# Recognition of Flap Endonuclease Xni by an Antibody Fv

Target, the 5'-3' exonuclease domain of Xni from Shewanella amazonensis: ERHQLLDYIALCGDSGNKIPGIPGIGPKSASELLRTYRSLANLYHSLGTLGSRQANKLREGRDMARLSYKLAKLQTELPLHLKLSDLRVN

Starting Fv: VH: QVQLVQSGAEVKKPGASVKVSCKASGYTFTSHKINWMRQAPGQGLEWMGWINSKDGSTTYADKFQGRVTFTLDTSISTAYMELSRLRSDDTAVYYCARPLSPGLDITFAYWGQGTLVTVSS VL: DVVMTQSPLSLPVTLGQPASISCRSSQSVLAEFDQYFLHWYLQKPGQSPQLLIYLLSNRASGVPDRFSGSGSGTDFTLKISRVEAEDVGVYYCMQSVQLPETFGQGTKLEIK

Folding the sequences together gives this model.
Amino acid sequence: ERHQLLDYIALCGDSGNKIPGIPGIGPKSASELLRTYRSLANLYHSLGTLGSRQANKLREGRDMARLSYKLAKLQTELPLHLKLSDLRVN
Amino acid sequence: QVQLVQSGAEVKKPGASVKVSCKASGYTFTSHKINWMRQAPGQGLEWMGWINSKDGSTTYADKFQGRVTFTLDTSISTAYMELSRLRSDDTAVYYCARPLSPGLDITFAYWGQGTLVTVSS
Amino acid sequence: DVVMTQSPLSLPVTLGQPASISCRSSQSVLAEFDQYFLHWYLQKPGQSPQLLIYLLSNRASGVPDRFSGSGSGTDFTLKISRVEAEDVGVYYCMQSVQLPETFGQGTKLEIK
């Protein structure tokens, strides 16, 4: 569940942090997909088990999912680095 | 409850073939792949391949390509593994297994009881 | 092929004590999105193998929470926080990132 947070954001985005996600995949769909497939990597391994409409959205959105994953991962790392940096200076 | 029941032990001579059955119950047979593994006496596990029970498509590990054939009889929810040109080092317990779910087909969650195949001259 | 190497091969453990089993892959088993396709099975004496942990750290249904999987790079660990008598058997790691799917050679856990 907690280890799935980045996968979730990669699917449906995070407008508060300007992370786009995959067009046409909302929070409900992202949650349902991750409940079934347990990870984004396994979801893309298993596209053939989905209905064709949803599989096509995921297939067409794979590059956006990769980008969104990277952006979400950077956001989780940034607050820790800023706190350490702030304490170190002055 | 998901159950996979395999055919009984077999004794074969080198050069012969063996066909092991795996009868499934407790789920929709065509919704999941069937994997085949083997385990030589006192040894670890070896994956042989799978068959997609929906369309009959197969993937064989390279080591067994040309000697192994997976088939289905969907009318009785049964998968088969046939291994030909048997050698003494094919002596093993053979297992069929089903994934946890169609979307988690990278797992082997439900296993048959195993079938001992002994190849001796 | 990806070679999976386990250590130790034999693991005697006192009942109630922790146990740790190591698995190392000869190549990366990392898929996209930081996911390792690394799984653990237990084969109890006289039984077929059973799925224990999948996708690095997910427990299969009915597996107690004293079992946990972790790792990074090519080094992976199965931990049992308190060994019970029912945990006796041979533990196998397996990778499914590339075909053929391959198992480690097994770690036999025994109560001493």

The site was largely helical. The third VH loop lay along target residues Arg38 to Ser46, while the first VL loop reached from that stretch to a helix bearing Arg62, Arg66, Tyr69 and Lys73. Binder residues are marked VH or VL, and unmarked ones belong to the target; numbering is sequential along each chain. Every structure and binding outcome here came from computation rather than experiment.

## Design 1

VL glutamate 32 to glutamine was paired with VL phenylalanine 33 to valine. The glutamate had formed salt bridges with Arg62 and Arg66, and the ring had nestled among Leu40, Ala41, Tyr44, Ala65, Arg66 and Tyr69. The modelled interaction became far weaker. No reliable pose emerged, plausibly because charge pairing and hydrophobic bulk were lost together.

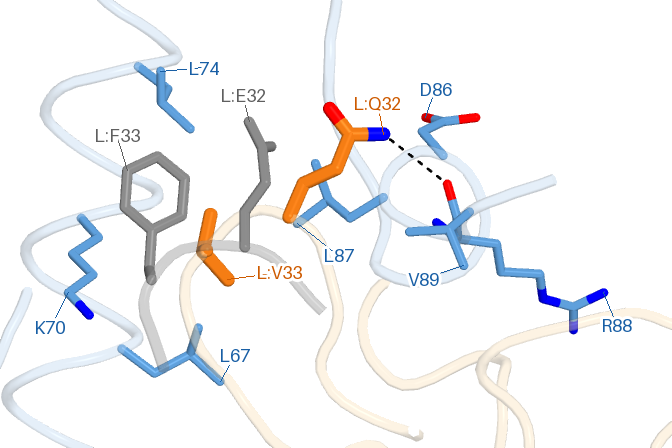
VL phenylalanine 33 to valine and glutamate 32 to glutamine near Leu67, Lys70 and Leu74, with old side chains gray, new ones orange and target residues blue. These views use one predicted model apiece and draw its polar contacts as dashes; the discussion ignores those that don't recur across predictions.

## Design 2

VH glycine 103 to alanine accompanied VL glutamate 101 to proline. The glycine backbone had hydrogen-bonded to Asn42 and Ser46; the glutamate had no persistent contact. The pair was predicted to be severely damaging. Placement became uncertain, perhaps because proline distorted its loop, though neither mutation was isolated.

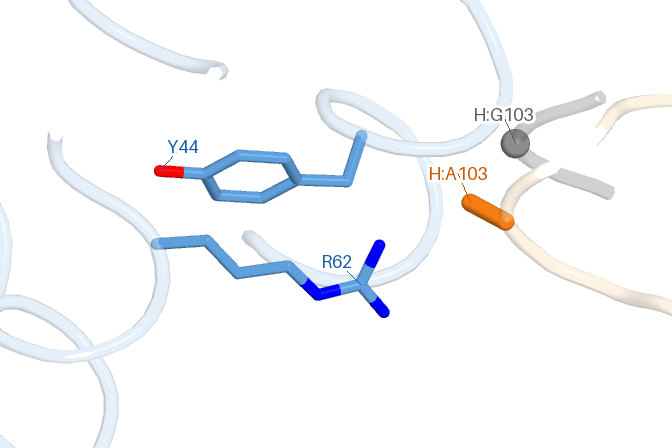
VH glycine 103 to alanine, with Tyr44 and Arg62.

## Design 3

VH isoleucine 106 to serine altered a residue resting against His45, and VL phenylalanine 33 to arginine replaced the ring between the helices. A much weaker modelled interaction followed, with no dependable pose. Both changes probably put polar groups where nonpolar packing was preferred.

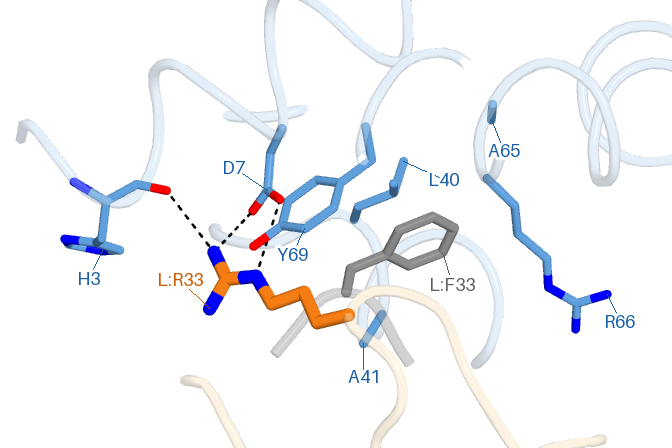
VL phenylalanine 33 to arginine, with Leu40, Arg66 and Tyr69.

## Design 4

VL aspartate 34 to isoleucine came with VL phenylalanine 37 to methionine. The aspartate had hydrogen-bonded to Tyr69 and paired with Lys73; the ring had covered Ala41, Asn42 and His45. The predicted damage was large, and the Fv could not be placed reliably. Loss of the carboxylate, the flat ring or both may have been responsible.

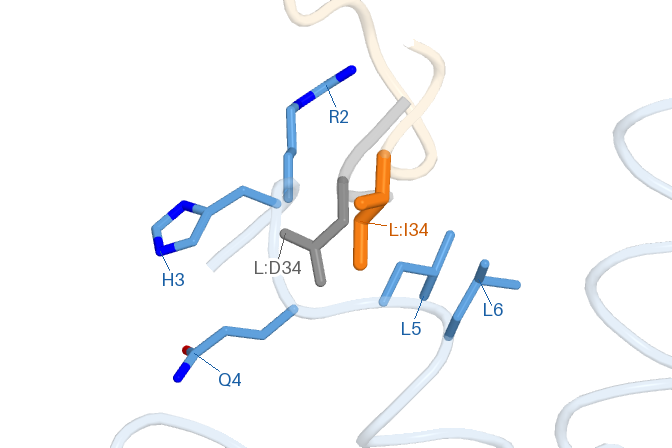
VL aspartate 34 to isoleucine, with Arg2, His3 and Gln4.

## Design 5

VH glycine 103 to histidine and VL phenylalanine 37 to serine changed two neighbours of Asn42. They were predicted to be highly damaging. With no trustworthy pose, crowding by histidine and lost aromatic packing remained conjectures.

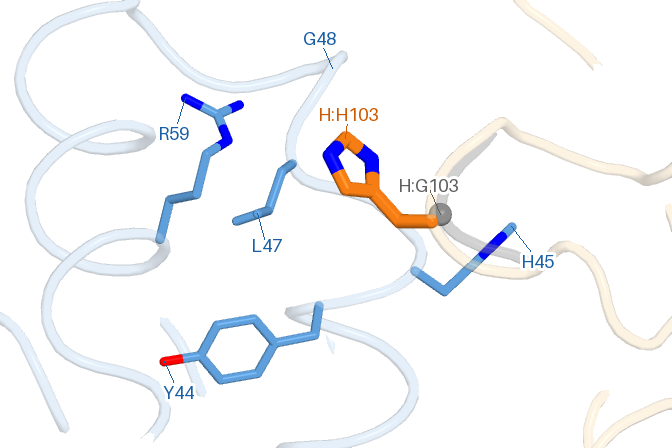
VH glycine 103 to histidine, with Tyr44 and His45.

## Design 6

VH leucine 104 to glutamine altered a contact with Arg38, and VL phenylalanine 37 to asparagine removed the ring over Ala41. The modelled interaction weakened. In a shifted pose, the glutamine lay against His45, the asparagine had no regular partner, and hydrogen bonds from VH to Asn42 and His45 disappeared. New contacts with Ser46, Gly48 and Arg66 apparently did not compensate.

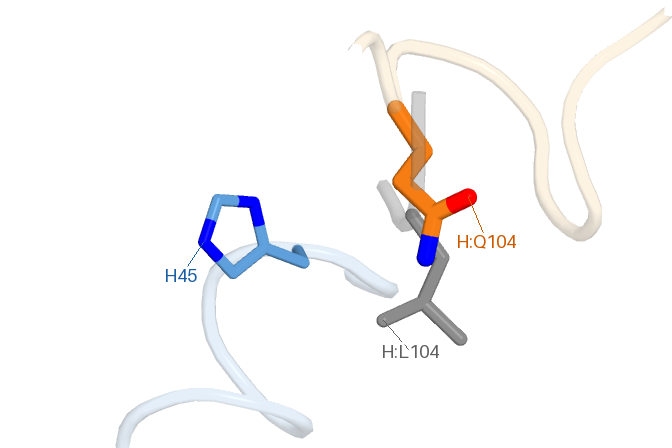
VH leucine 104 to glutamine, with His45.

## Design 7

VH glycine 103 to alanine, at the backbone contact with Asn42 and Ser46, was combined with VL glutamine 98 to histidine, at a position without lasting contact. This was predicted to be slightly advantageous and replaced the start as the running best. Alanine kept the Asn42 bond, lost that to Ser46 and met Thr36 and Tyr37, while histidine stayed unengaged. The methyl group may have filled a small gap, which cast further suspicion on the proline in design 2.

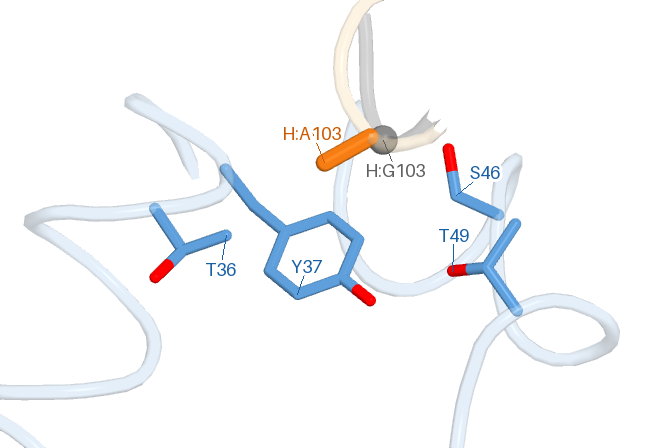
VH glycine 103 to alanine, with Thr36, Tyr37 and Ser46.

## Design 8

VH serine 31 to aspartate changed a residue with no regular partner, and VH leucine 104 to methionine changed one lying against Arg38. Both together were predicted to be tolerated, leaving the running best unchanged. Methionine touched Arg38 and Asn42, and the first VL loop reached His3, without evident benefit. One flexible nonpolar chain seemed able to stand in for another.

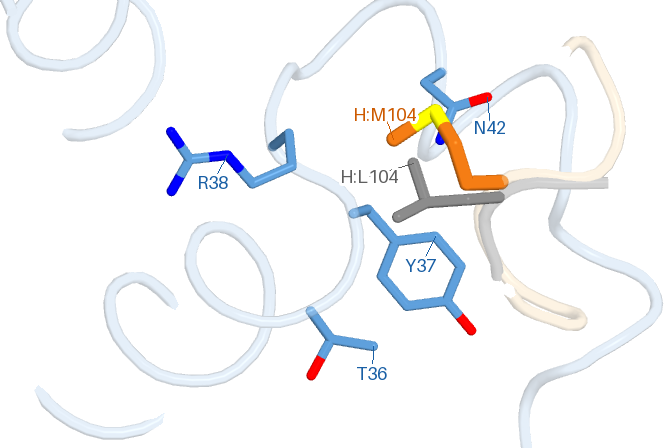
VH leucine 104 to methionine, with Arg38 and Asn42.

## Design 9

VH leucine 100 to glutamate was joined by the reversion of VL histidine 98 to glutamine. Neither old residue had consistently touched the target. The modelled interaction got stronger, and this became the running best. Neither new residue made a stable contact, although VL Phe33 and VL Gln35 reached His3. Attraction between glutamate and nearby Arg38 may have helped, but the contacts alone did not explain the gain.

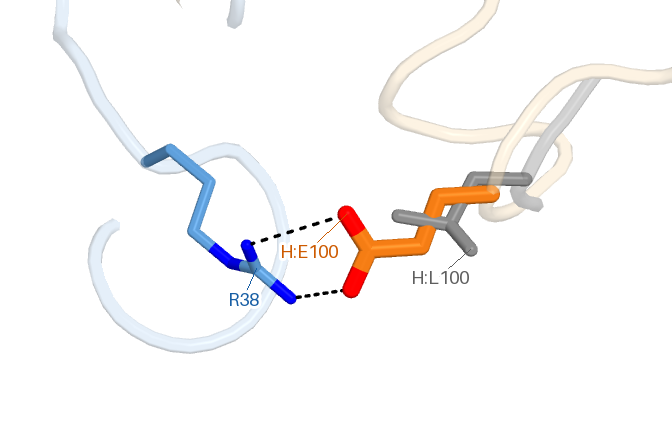
VH leucine 100 to glutamate, with Arg38.

## Design 10

VH isoleucine 106 to histidine altered the packing against His45, while VL aspartate 34 to serine replaced the partner of His3, Tyr69 and Lys73. The prediction was severe damage, with no settled pose. Serine could not supply a salt bridge, and histidine may have fitted poorly.

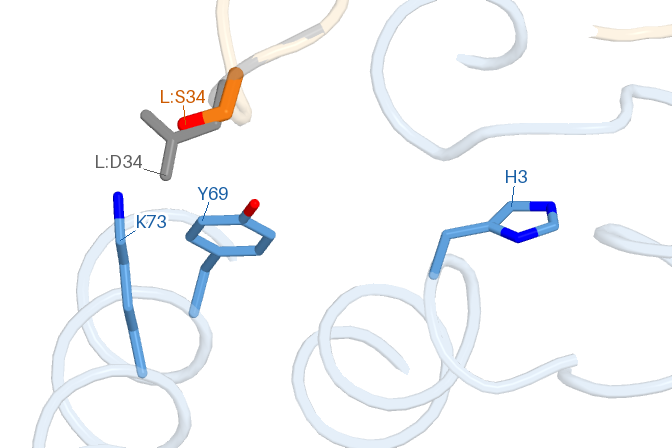
VL aspartate 34 to serine, with His3, Tyr69 and Lys73.

## Design 11

VH leucine 104 to tyrosine, beside Arg38, accompanied VL phenylalanine 33 to arginine, between Leu40 and Tyr69. The modelled interaction weakened sharply and its geometry became uncertain. As in design 3, a positive charge probably suited neither the nonpolar pocket nor its basic rim.

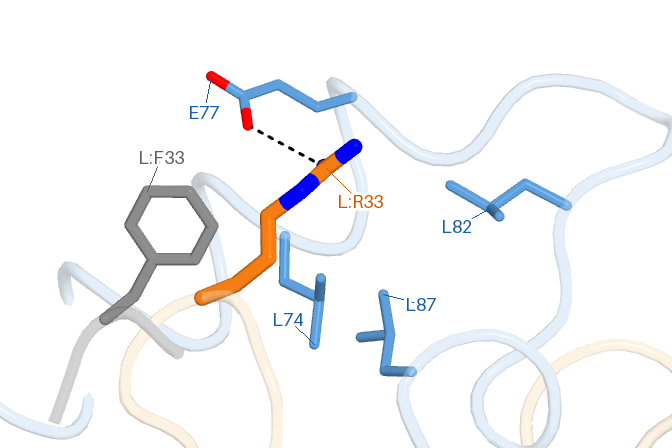
VL phenylalanine 33 to arginine, with Leu74, Glu77 and Leu82.

## Design 12

VH aspartate 105 to phenylalanine came with VL glutamine 35 to tyrosine. The aspartate had hydrogen-bonded to His45; the glutamine had touched His3, Ser39 and Ala41. These mutations were predicted to be very damaging. No credible pose remained, possibly because the rings added bulk while a hydrogen bond was forfeited.

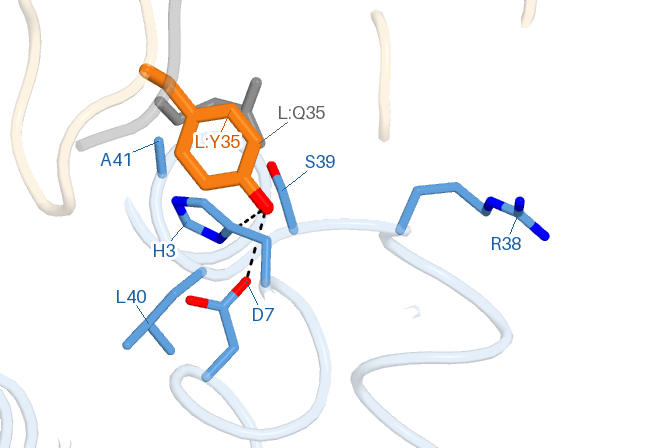
VL glutamine 35 to tyrosine, with His3, Ser39 and Ala41.

## Design 13

VL aspartate 34 to leucine removed the carboxylate facing Tyr69 and Lys73, and VL serine 57 to alanine changed an unengaged position. The result was a weaker modelled interaction. Leucine still lay against both target residues, but the polar bonds vanished, as did the loop's contacts with His3. Packing alone seemed a poor substitute for charge pairing.

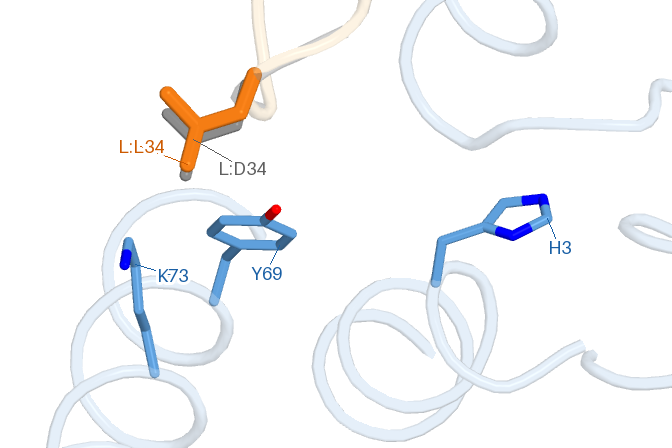
VL aspartate 34 to leucine, with His3, Tyr69 and Lys73.

## Design 14

VH isoleucine 106 to threonine and VL phenylalanine 37 to serine changed two side chains flanking His45. Heavy damage was predicted, and no pose could be trusted. The smaller, polar replacements probably left that histidine poorly covered.

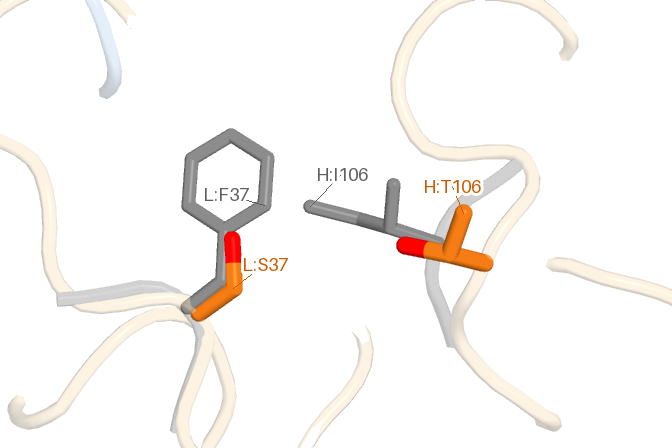
VL phenylalanine 37 to serine and VH isoleucine 106 to threonine, drawn without target residues.

## Design 15

VH leucine 104 to methionine, against Arg38, was paired with VL glutamine 35 to threonine, against His3, Ser39 and Ala41. The modelled interaction grew slightly stronger, and both entered the running best. Methionine retained Arg38, threonine touched only Ala41, and the VH Ala103 backbone bonded to Ser46. The loops may have seated better, though neither mutation could be credited alone.

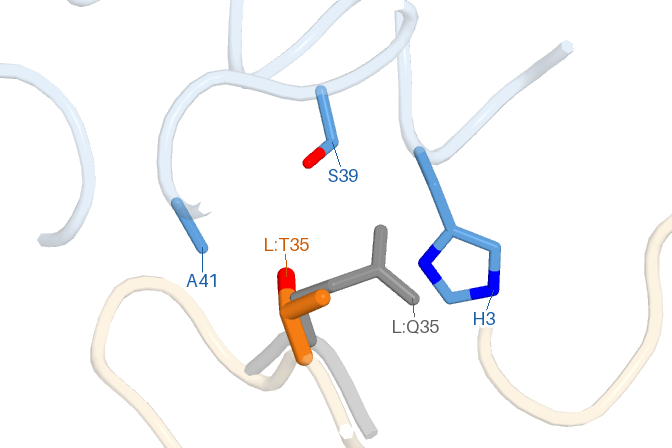
VL glutamine 35 to threonine, with His3, Ser39 and Ala41.

## Design 16

VL threonine 35 to leucine and VL phenylalanine 37 to serine replaced two residues touching Ala41. The modelled interaction was far weaker, with no reliable placement. Loss of the ring was again a likely contributor, although the larger leucine might also have interfered.

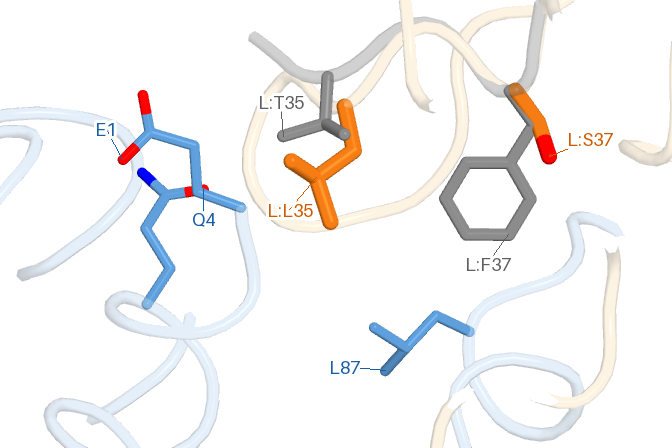
VL threonine 35 to leucine and phenylalanine 37 to serine, with Glu1, Gln4 and Leu87.

## Design 17

VH methionine 104 to glutamine altered the Arg38 contact, and VL glutamate 32 to aspartate shortened the partner of Arg62 and Arg66. The combination was predicted to be strongly damaging and left the pose unresolved. Aspartate may have lacked reach despite keeping the charge, or glutamine may have been too polar.

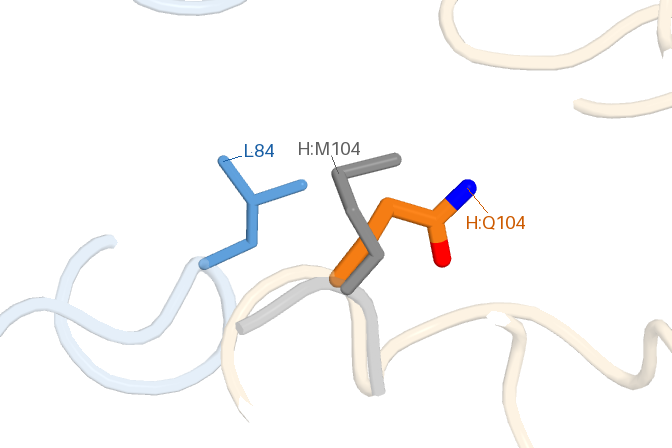
VH methionine 104 to glutamine, with Leu84.

## Design 18

VH methionine 104 to leucine, beside Arg38, accompanied VH aspartate 105 to threonine, at the hydrogen bond to His45. The modelled interaction got weaker. Leucine kept its contact, but threonine only grazed His45, and VH Ala103 lost its bond to Ser46. The missing hydrogen bonds were the likeliest cause.

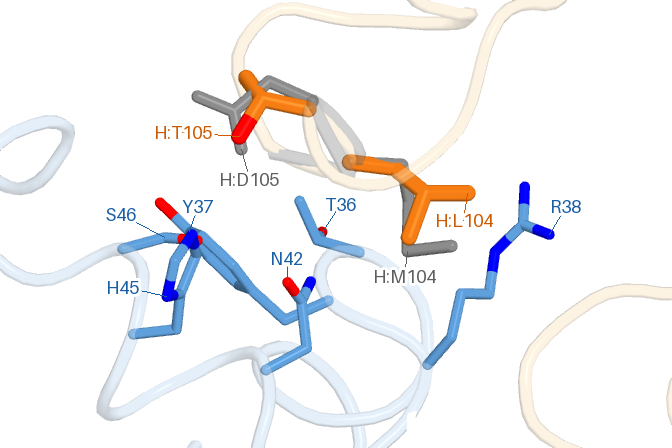
VH methionine 104 to leucine and aspartate 105 to threonine, with Arg38, His45 and Ser46.

## What the target wants from a binder

The overall best was design 15: VH: QVQLVQSGAEVKKPGASVKVSCKASGYTFTSHKINWMRQAPGQGLEWMGWINSKDGSTTYADKFQGRVTFTLDTSISTAYMELSRLRSDDTAVYYCARPESPAMDITFAYWGQGTLVTVSS VL: DVVMTQSPLSLPVTLGQPASISCRSSQSVLAEFDTYFLHWYLQKPGQSPQLLIYLLSNRASGVPDRFSGSGSGTDFTLKISRVEAEDVGVYYCMQSVQLPETFGQGTKLEIK

It differed from the start by carrying VH Glu100, VH Ala103, VH Met104 and VL Thr35, and its predicted interaction was far stronger. In its confidently modelled complex, VH Glu100 formed a salt bridge with Arg38, a contact not consistently present when that mutation entered.

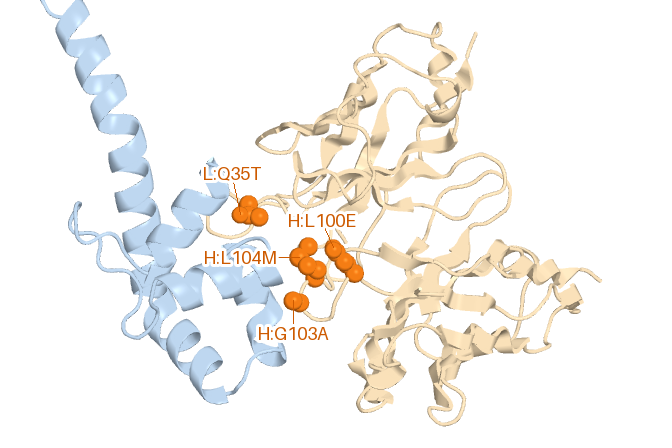
The final complex, with the target pale blue, the binder pale orange and side chains differing from the start as orange spheres.

The predictions favored a nonpolar core bordered by acids. VL Phe33 filled the pocket between the helices, while VL Phe37 and VH Ile106 covered His45. Around them, VL Glu32 paired with Arg62 and Arg66, VL Asp34 with Tyr69 and Lys73, and VH Asp105 with His45. Arg38 was best served by methionine or leucine at VH 104, alongside VH Glu100 and VL Tyr54. Compact residues suited the remaining contacts: alanine at VH 103 and threonine at VL 35.

The predictions disfavored replacing either interface phenylalanine, neutralizing or shortening the contacting acids, making VH 106 polar, placing glutamine or tyrosine at VH 104, and adding bulk at VL 35 or a ring at VH 103. Because the mutations came in pairs, each single-position preference remained an inference.